A tyrosine on an exposed β-strand, with a helix running alongside, marks this site on the target, a DUF503 domain-containing protein.

Target sequence: MTVGTCRVELHLAGNTSLKGKRRVVKGIKDRIRGRFNVSVAEVDRLDEWQRATLGIACISNNARLVDETLTKVVNLIEADADALILDYEIDLMTQ

Starting design, an 85-residue minibinder: MLTRDEVARLVFKEIRKRAGEEIRIRKMRLLDFFEEDGNYVAEIELVYRAVGSNYEVIARVHGITTPDGEVYFEIIEEEERPAPQ

That tyrosine is target Y88. The binder's first strand pairs with the target strand, residues 26, 28 and 30 making backbone hydrogen bonds to target I90, Y88 and L86. The binder's first helix presents residues 5, 9, 12 and 16 to a surface that includes target H11, E78 and L84. All structures and binding effects here are computed rather than measured, and may be mistaken. Each step tests a swap in the binder against the best design so far, called the reference.

The first step, M28->Q in the pairing strand, is favored by the calculation. Glutamine keeps both the backbone hydrogen bond and the packing that methionine has with target Y88, while binder F12 loses contact with target I85 and L86. These contacts do not explain the gain. Q28 is carried forward.

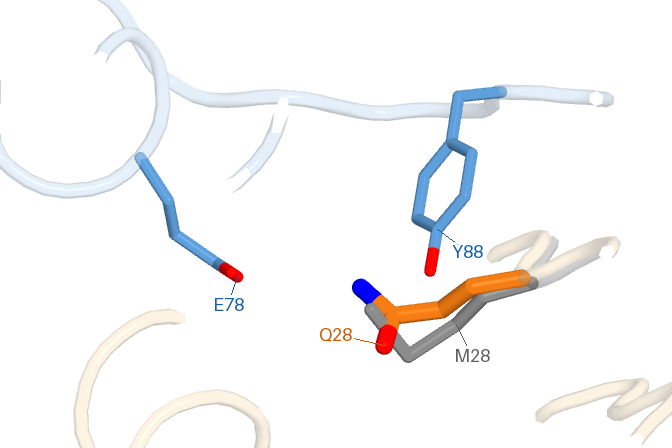
M28->Q near target E78 and Y88, with the old side chain gray, the new one orange and target residues blue. Only one of the repeated predictions is pictured each time, with dashes for its possible hydrogen bonds; the text counts only contacts that most of the models share.

D5->Q, in the first helix, scores about level with the reference. Aspartate rests against target L84, whereas glutamine touches and hydrogen-bonds to target H11. Binder R26 also shifts from target E89, I90 and D91 to D67. The exchanges may roughly cancel, and D5 stays.

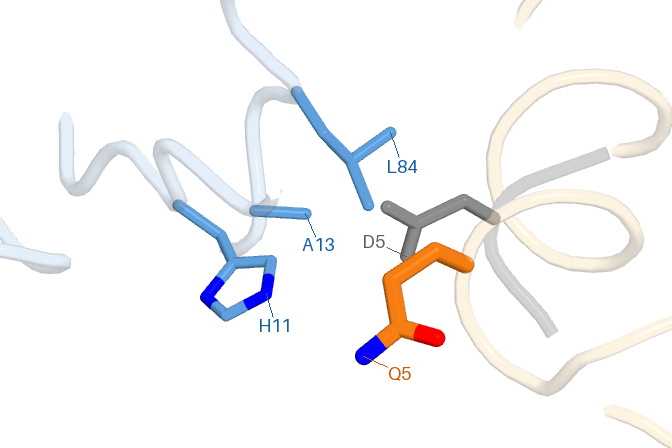
D5->Q with target H11, A13 and L84.

Two turns along the helix, F12->N comes out far ahead. Phenylalanine lies against target L84, while asparagine hydrogen-bonds to the backbone of target I85. A short amide probably suits this exposed backbone better than a ring, which has no polar group to offer. Elsewhere, binder I25 trades its hydrogen bond to target Y88 for packing, and binder R26 exchanges salt bridges with target E89 and D91 for one with D67. N12 joins the reference.

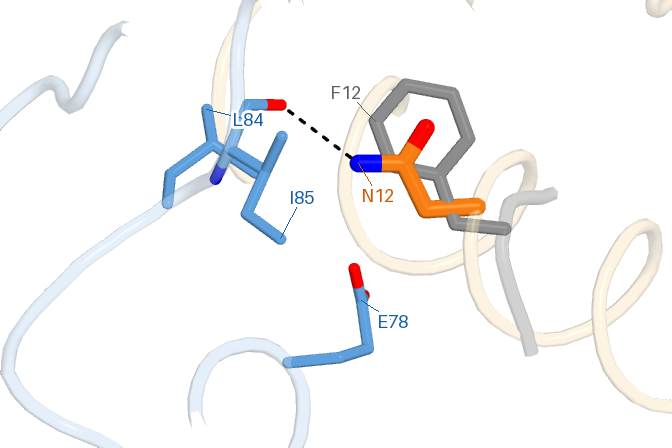
F12->N beside target E78, L84 and I85.

I25->F, in the first strand, is predicted to destabilize the complex greatly. Isoleucine sits against target Y88, but phenylalanine only grazes Y88 and I90, and the salt bridge from binder R26 to target D67 disappears. The rigid ring seems unable to settle where the branched chain fits.

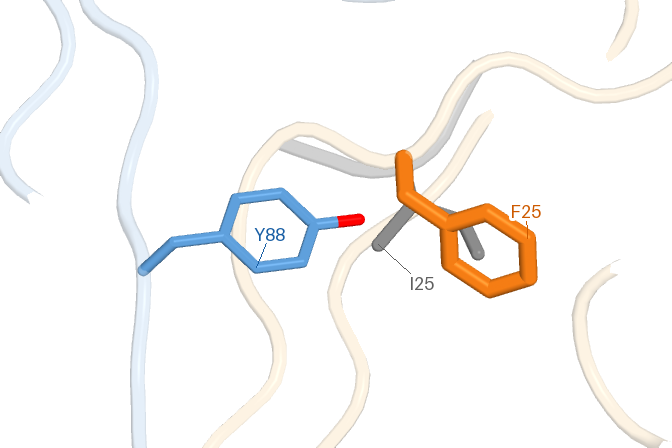
I25->F next to target Y88.

N12->R scores far below the reference. Arginine keeps a hydrogen bond to the backbone of target I85, adds one to that of L86, and leans on target E78 and I85. Binder R9 and R16 gain packing too, so the contacts alone do not account for the drop. One possibility is that a third long, positive side chain is costly between those two arginines.

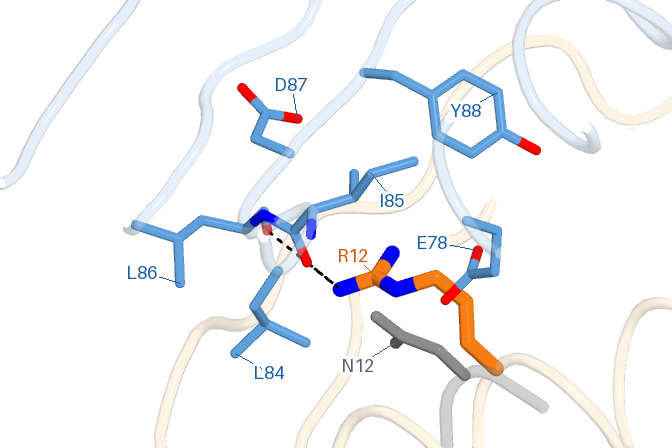
N12->R with target E78 and the stretch from L84 to Y88.

R9->E, a charge reversal in the first helix, is strongly disfavored. Arginine donates hydrogen bonds to the backbone of target D80 and A83, in the loop after the target helix. The variant cannot be placed reliably, so its contacts are unknown. Glutamate cannot donate such bonds, however, and nearby target E78 and D80 would likely repel it.

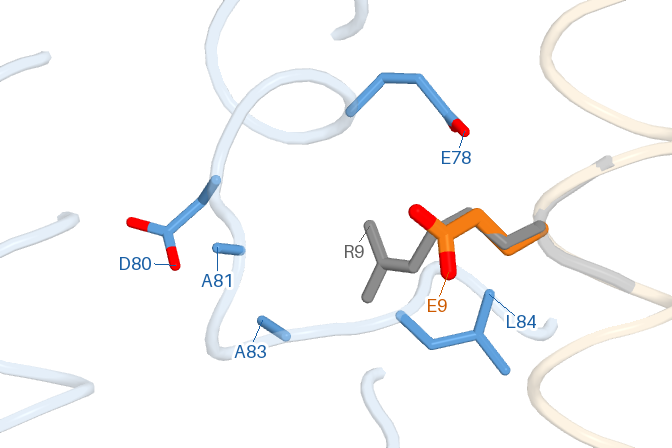
R9->E laid onto the earlier design's pose, near target E78, D80, A83 and L84.

I25->W comes out far behind. Like phenylalanine, tryptophan replaces isoleucine's packing on target Y88 with only a glancing touch of Y88 and I90. Together the two aromatic swaps suggest that shape matters more here than hydrophobic bulk, and I25 remains.

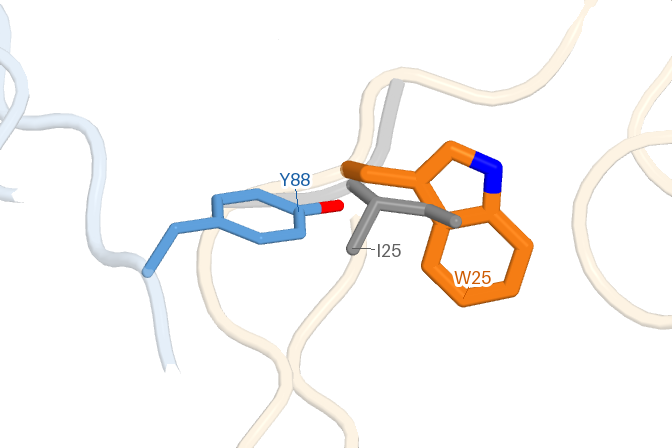
I25->W next to target Y88.

R26->L is expected to reduce affinity. Leucine preserves the backbone pairing and packing with target I90 but cannot form arginine's salt bridge to target D67. Binder R49 takes up a bridge to D67, binder R24 meets target T71, and binder I25 regains its hydrogen bond to target Y88, yet these apparently do not compensate.

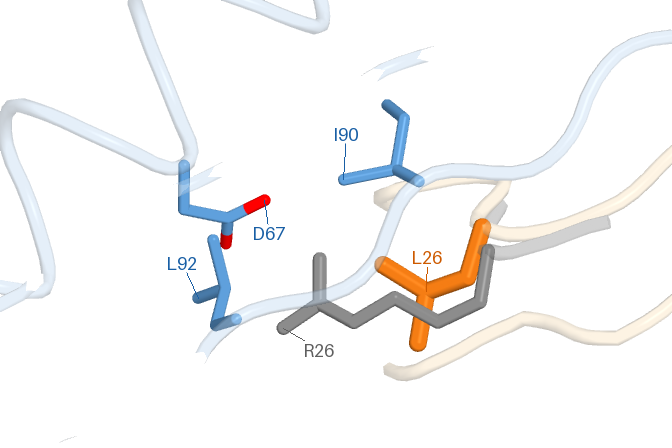
R26->L among target D67, I90 and L92.

T65->V, in the binder's third strand, scores above the reference. Neither residue makes a lasting contact with the target, so the interface offers no explanation. Valine suits β-strands and may help the binder's own fold. The swap is kept.

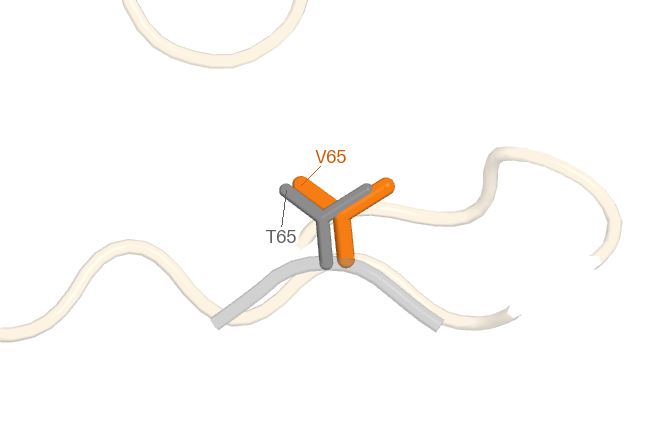
T65->V, with no target residue close enough to be drawn.

N12->L is predicted to destabilize the complex severely. In the current reference, asparagine rests on target E78 and hydrogen-bonds to the backbone of target I85. Leucine, similar in size but nonpolar, merely brushes target E78, L84 and I85. Binder R9 and R16 gain contacts, while binder R4 loses a hydrogen bond to target H11 and binder R26 its bridge to target D67. Size alone does not seem to be what makes asparagine useful.

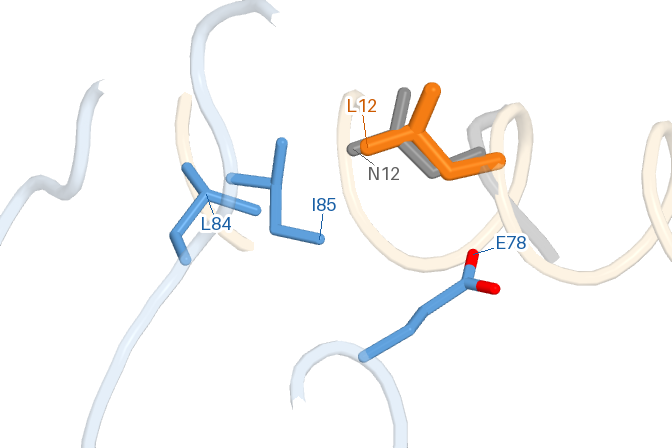
N12->L beside target E78, L84 and I85.

R9->K is expected to enhance affinity. Lysine retains the hydrogen bonds to the backbone of target D80 and A83, adds a backbone hydrogen bond and a salt bridge to target E78, and lies against target L84. Its compact ammonium group probably fits the carbonyls at the end of the target helix better than arginine's broad guanidinium. K9 enters the reference.

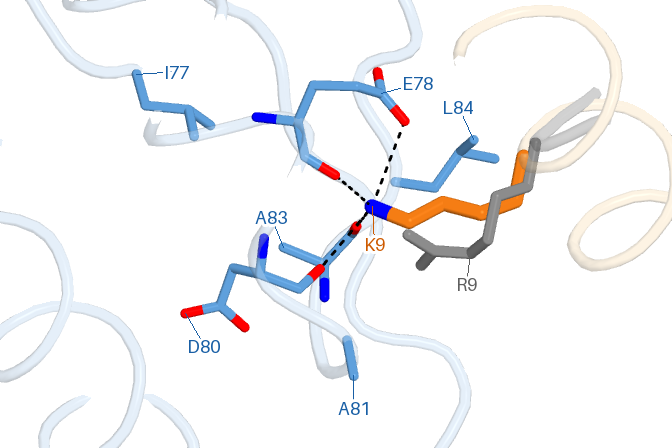
R9->K with target I77, E78, D80, A81, A83 and L84.

N12->L, now tried alongside K9, is disfavored. Leucine still touches target E78 but gives up asparagine's hydrogen bonds to E78 and the I85 backbone. Binder R4 again lets go of target H11, and binder R26 moves from target D67 to E89 and I90. A loss in both backgrounds supports the idea that this position needs hydrogen bonding.

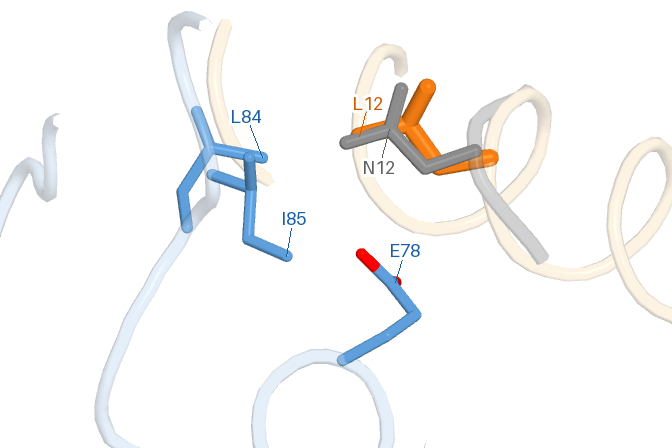
N12->L in the K9 background, near target E78, L84 and I85.

K9->Q scores far below the reference. Glutamine keeps only the packing on target L84, losing the salt bridge and the hydrogen bonds to the target backbone, and binder N12 also parts from target E78. As both the neutral and the acidic replacement fare badly, positive charge is the likely requirement.

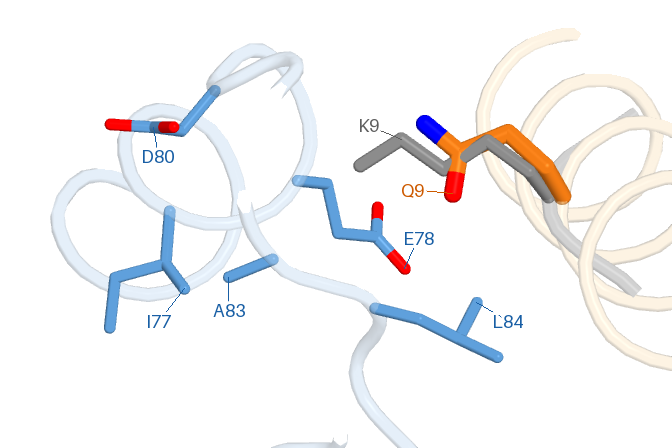
K9->Q with target I77, E78, D80, A83 and L84.

R26->I comes out behind. Isoleucine holds the backbone hydrogen bond to target I90 and adds packing there, but the salt bridge to target D67 is gone. As with leucine, a hydrophobic contact appears to be a poor substitute for charge beside this acidic patch.

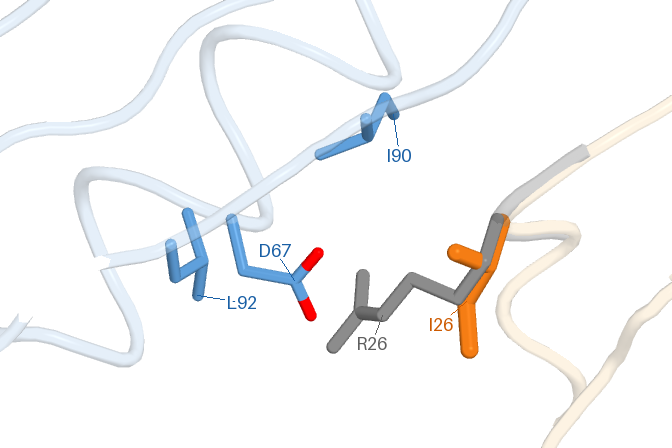
R26->I among target D67, I90 and L92.

R49->K, in the binder's second strand, leaves the prediction essentially unchanged. Neither side chain engages the target consistently and the charge is conserved, which may be why it matters so little. The reference keeps R49.

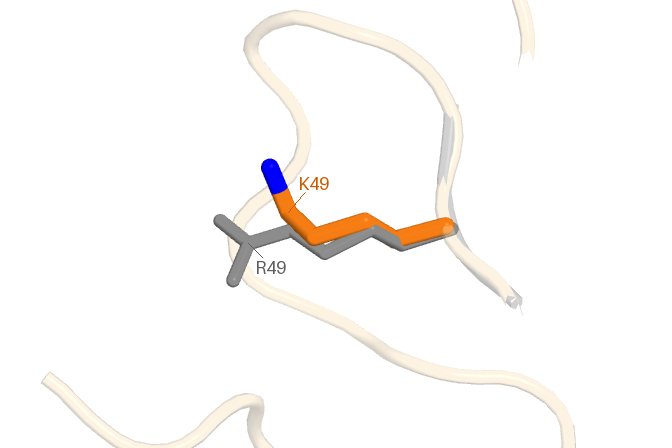
R49->K, with no target residue near enough to show.

D5->L is predicted to reduce affinity. Both side chains touch target H11 and L84, but in this reference aspartate also hydrogen-bonds to H11. Leucine loses that bond, and binder R4 loses its own to the same histidine. Given that glutamine bonds to H11 and is tolerated in an earlier reference, polarity may matter more here than charge.

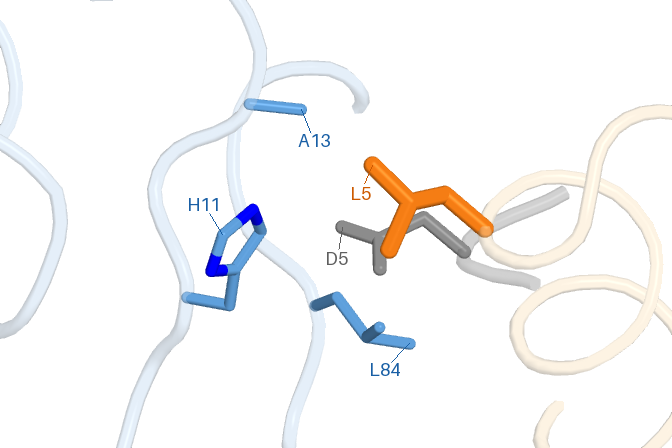
D5->L with target H11, A13 and L84.

The best design overall is R9->K + F12->N + M28->Q + T65->V. It scores far above the start, and its interface is predicted with confidence.

Final sequence: MLTRDEVAKLVNKEIRKRAGEEIRIRKQRLLDFFEEDGNYVAEIELVYRAVGSNYEVIARVHGIVTPDGEVYFEIIEEEERPAPQ

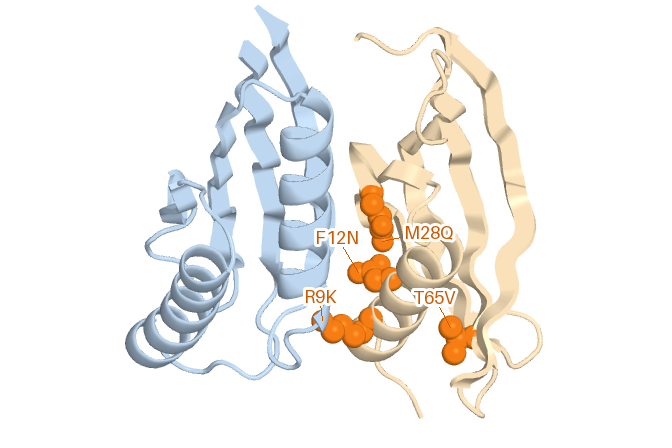
The final complex, with the target pale blue, the binder pale orange and side chains that differ from the start as orange spheres.

Against this target, the predictions favor a binder that pairs a strand with target L86, Y88 and I90 and brings polar helix side chains to the backbone around target E78 to I85. On the binder's helix, they prefer a positive charge at position 9, lysine over arginine, the short amide of asparagine at 12, and a polar partner for target H11 at 5. Binder R16 hydrogen-bonds to target N75 and Y88, though no swap tests it. On the binder's strand, they favor isoleucine at 25 and glutamine at 28 against target Y88, and arginine at 26 facing target D67. Valine at binder position 65 helps without a steady contact.

The calculation disfavors acidic or neutral replacements at binder position 9, hydrophobic residues or arginine at 12, aromatic rings at 25, and aliphatic side chains that remove the polar contacts at 5 and 26.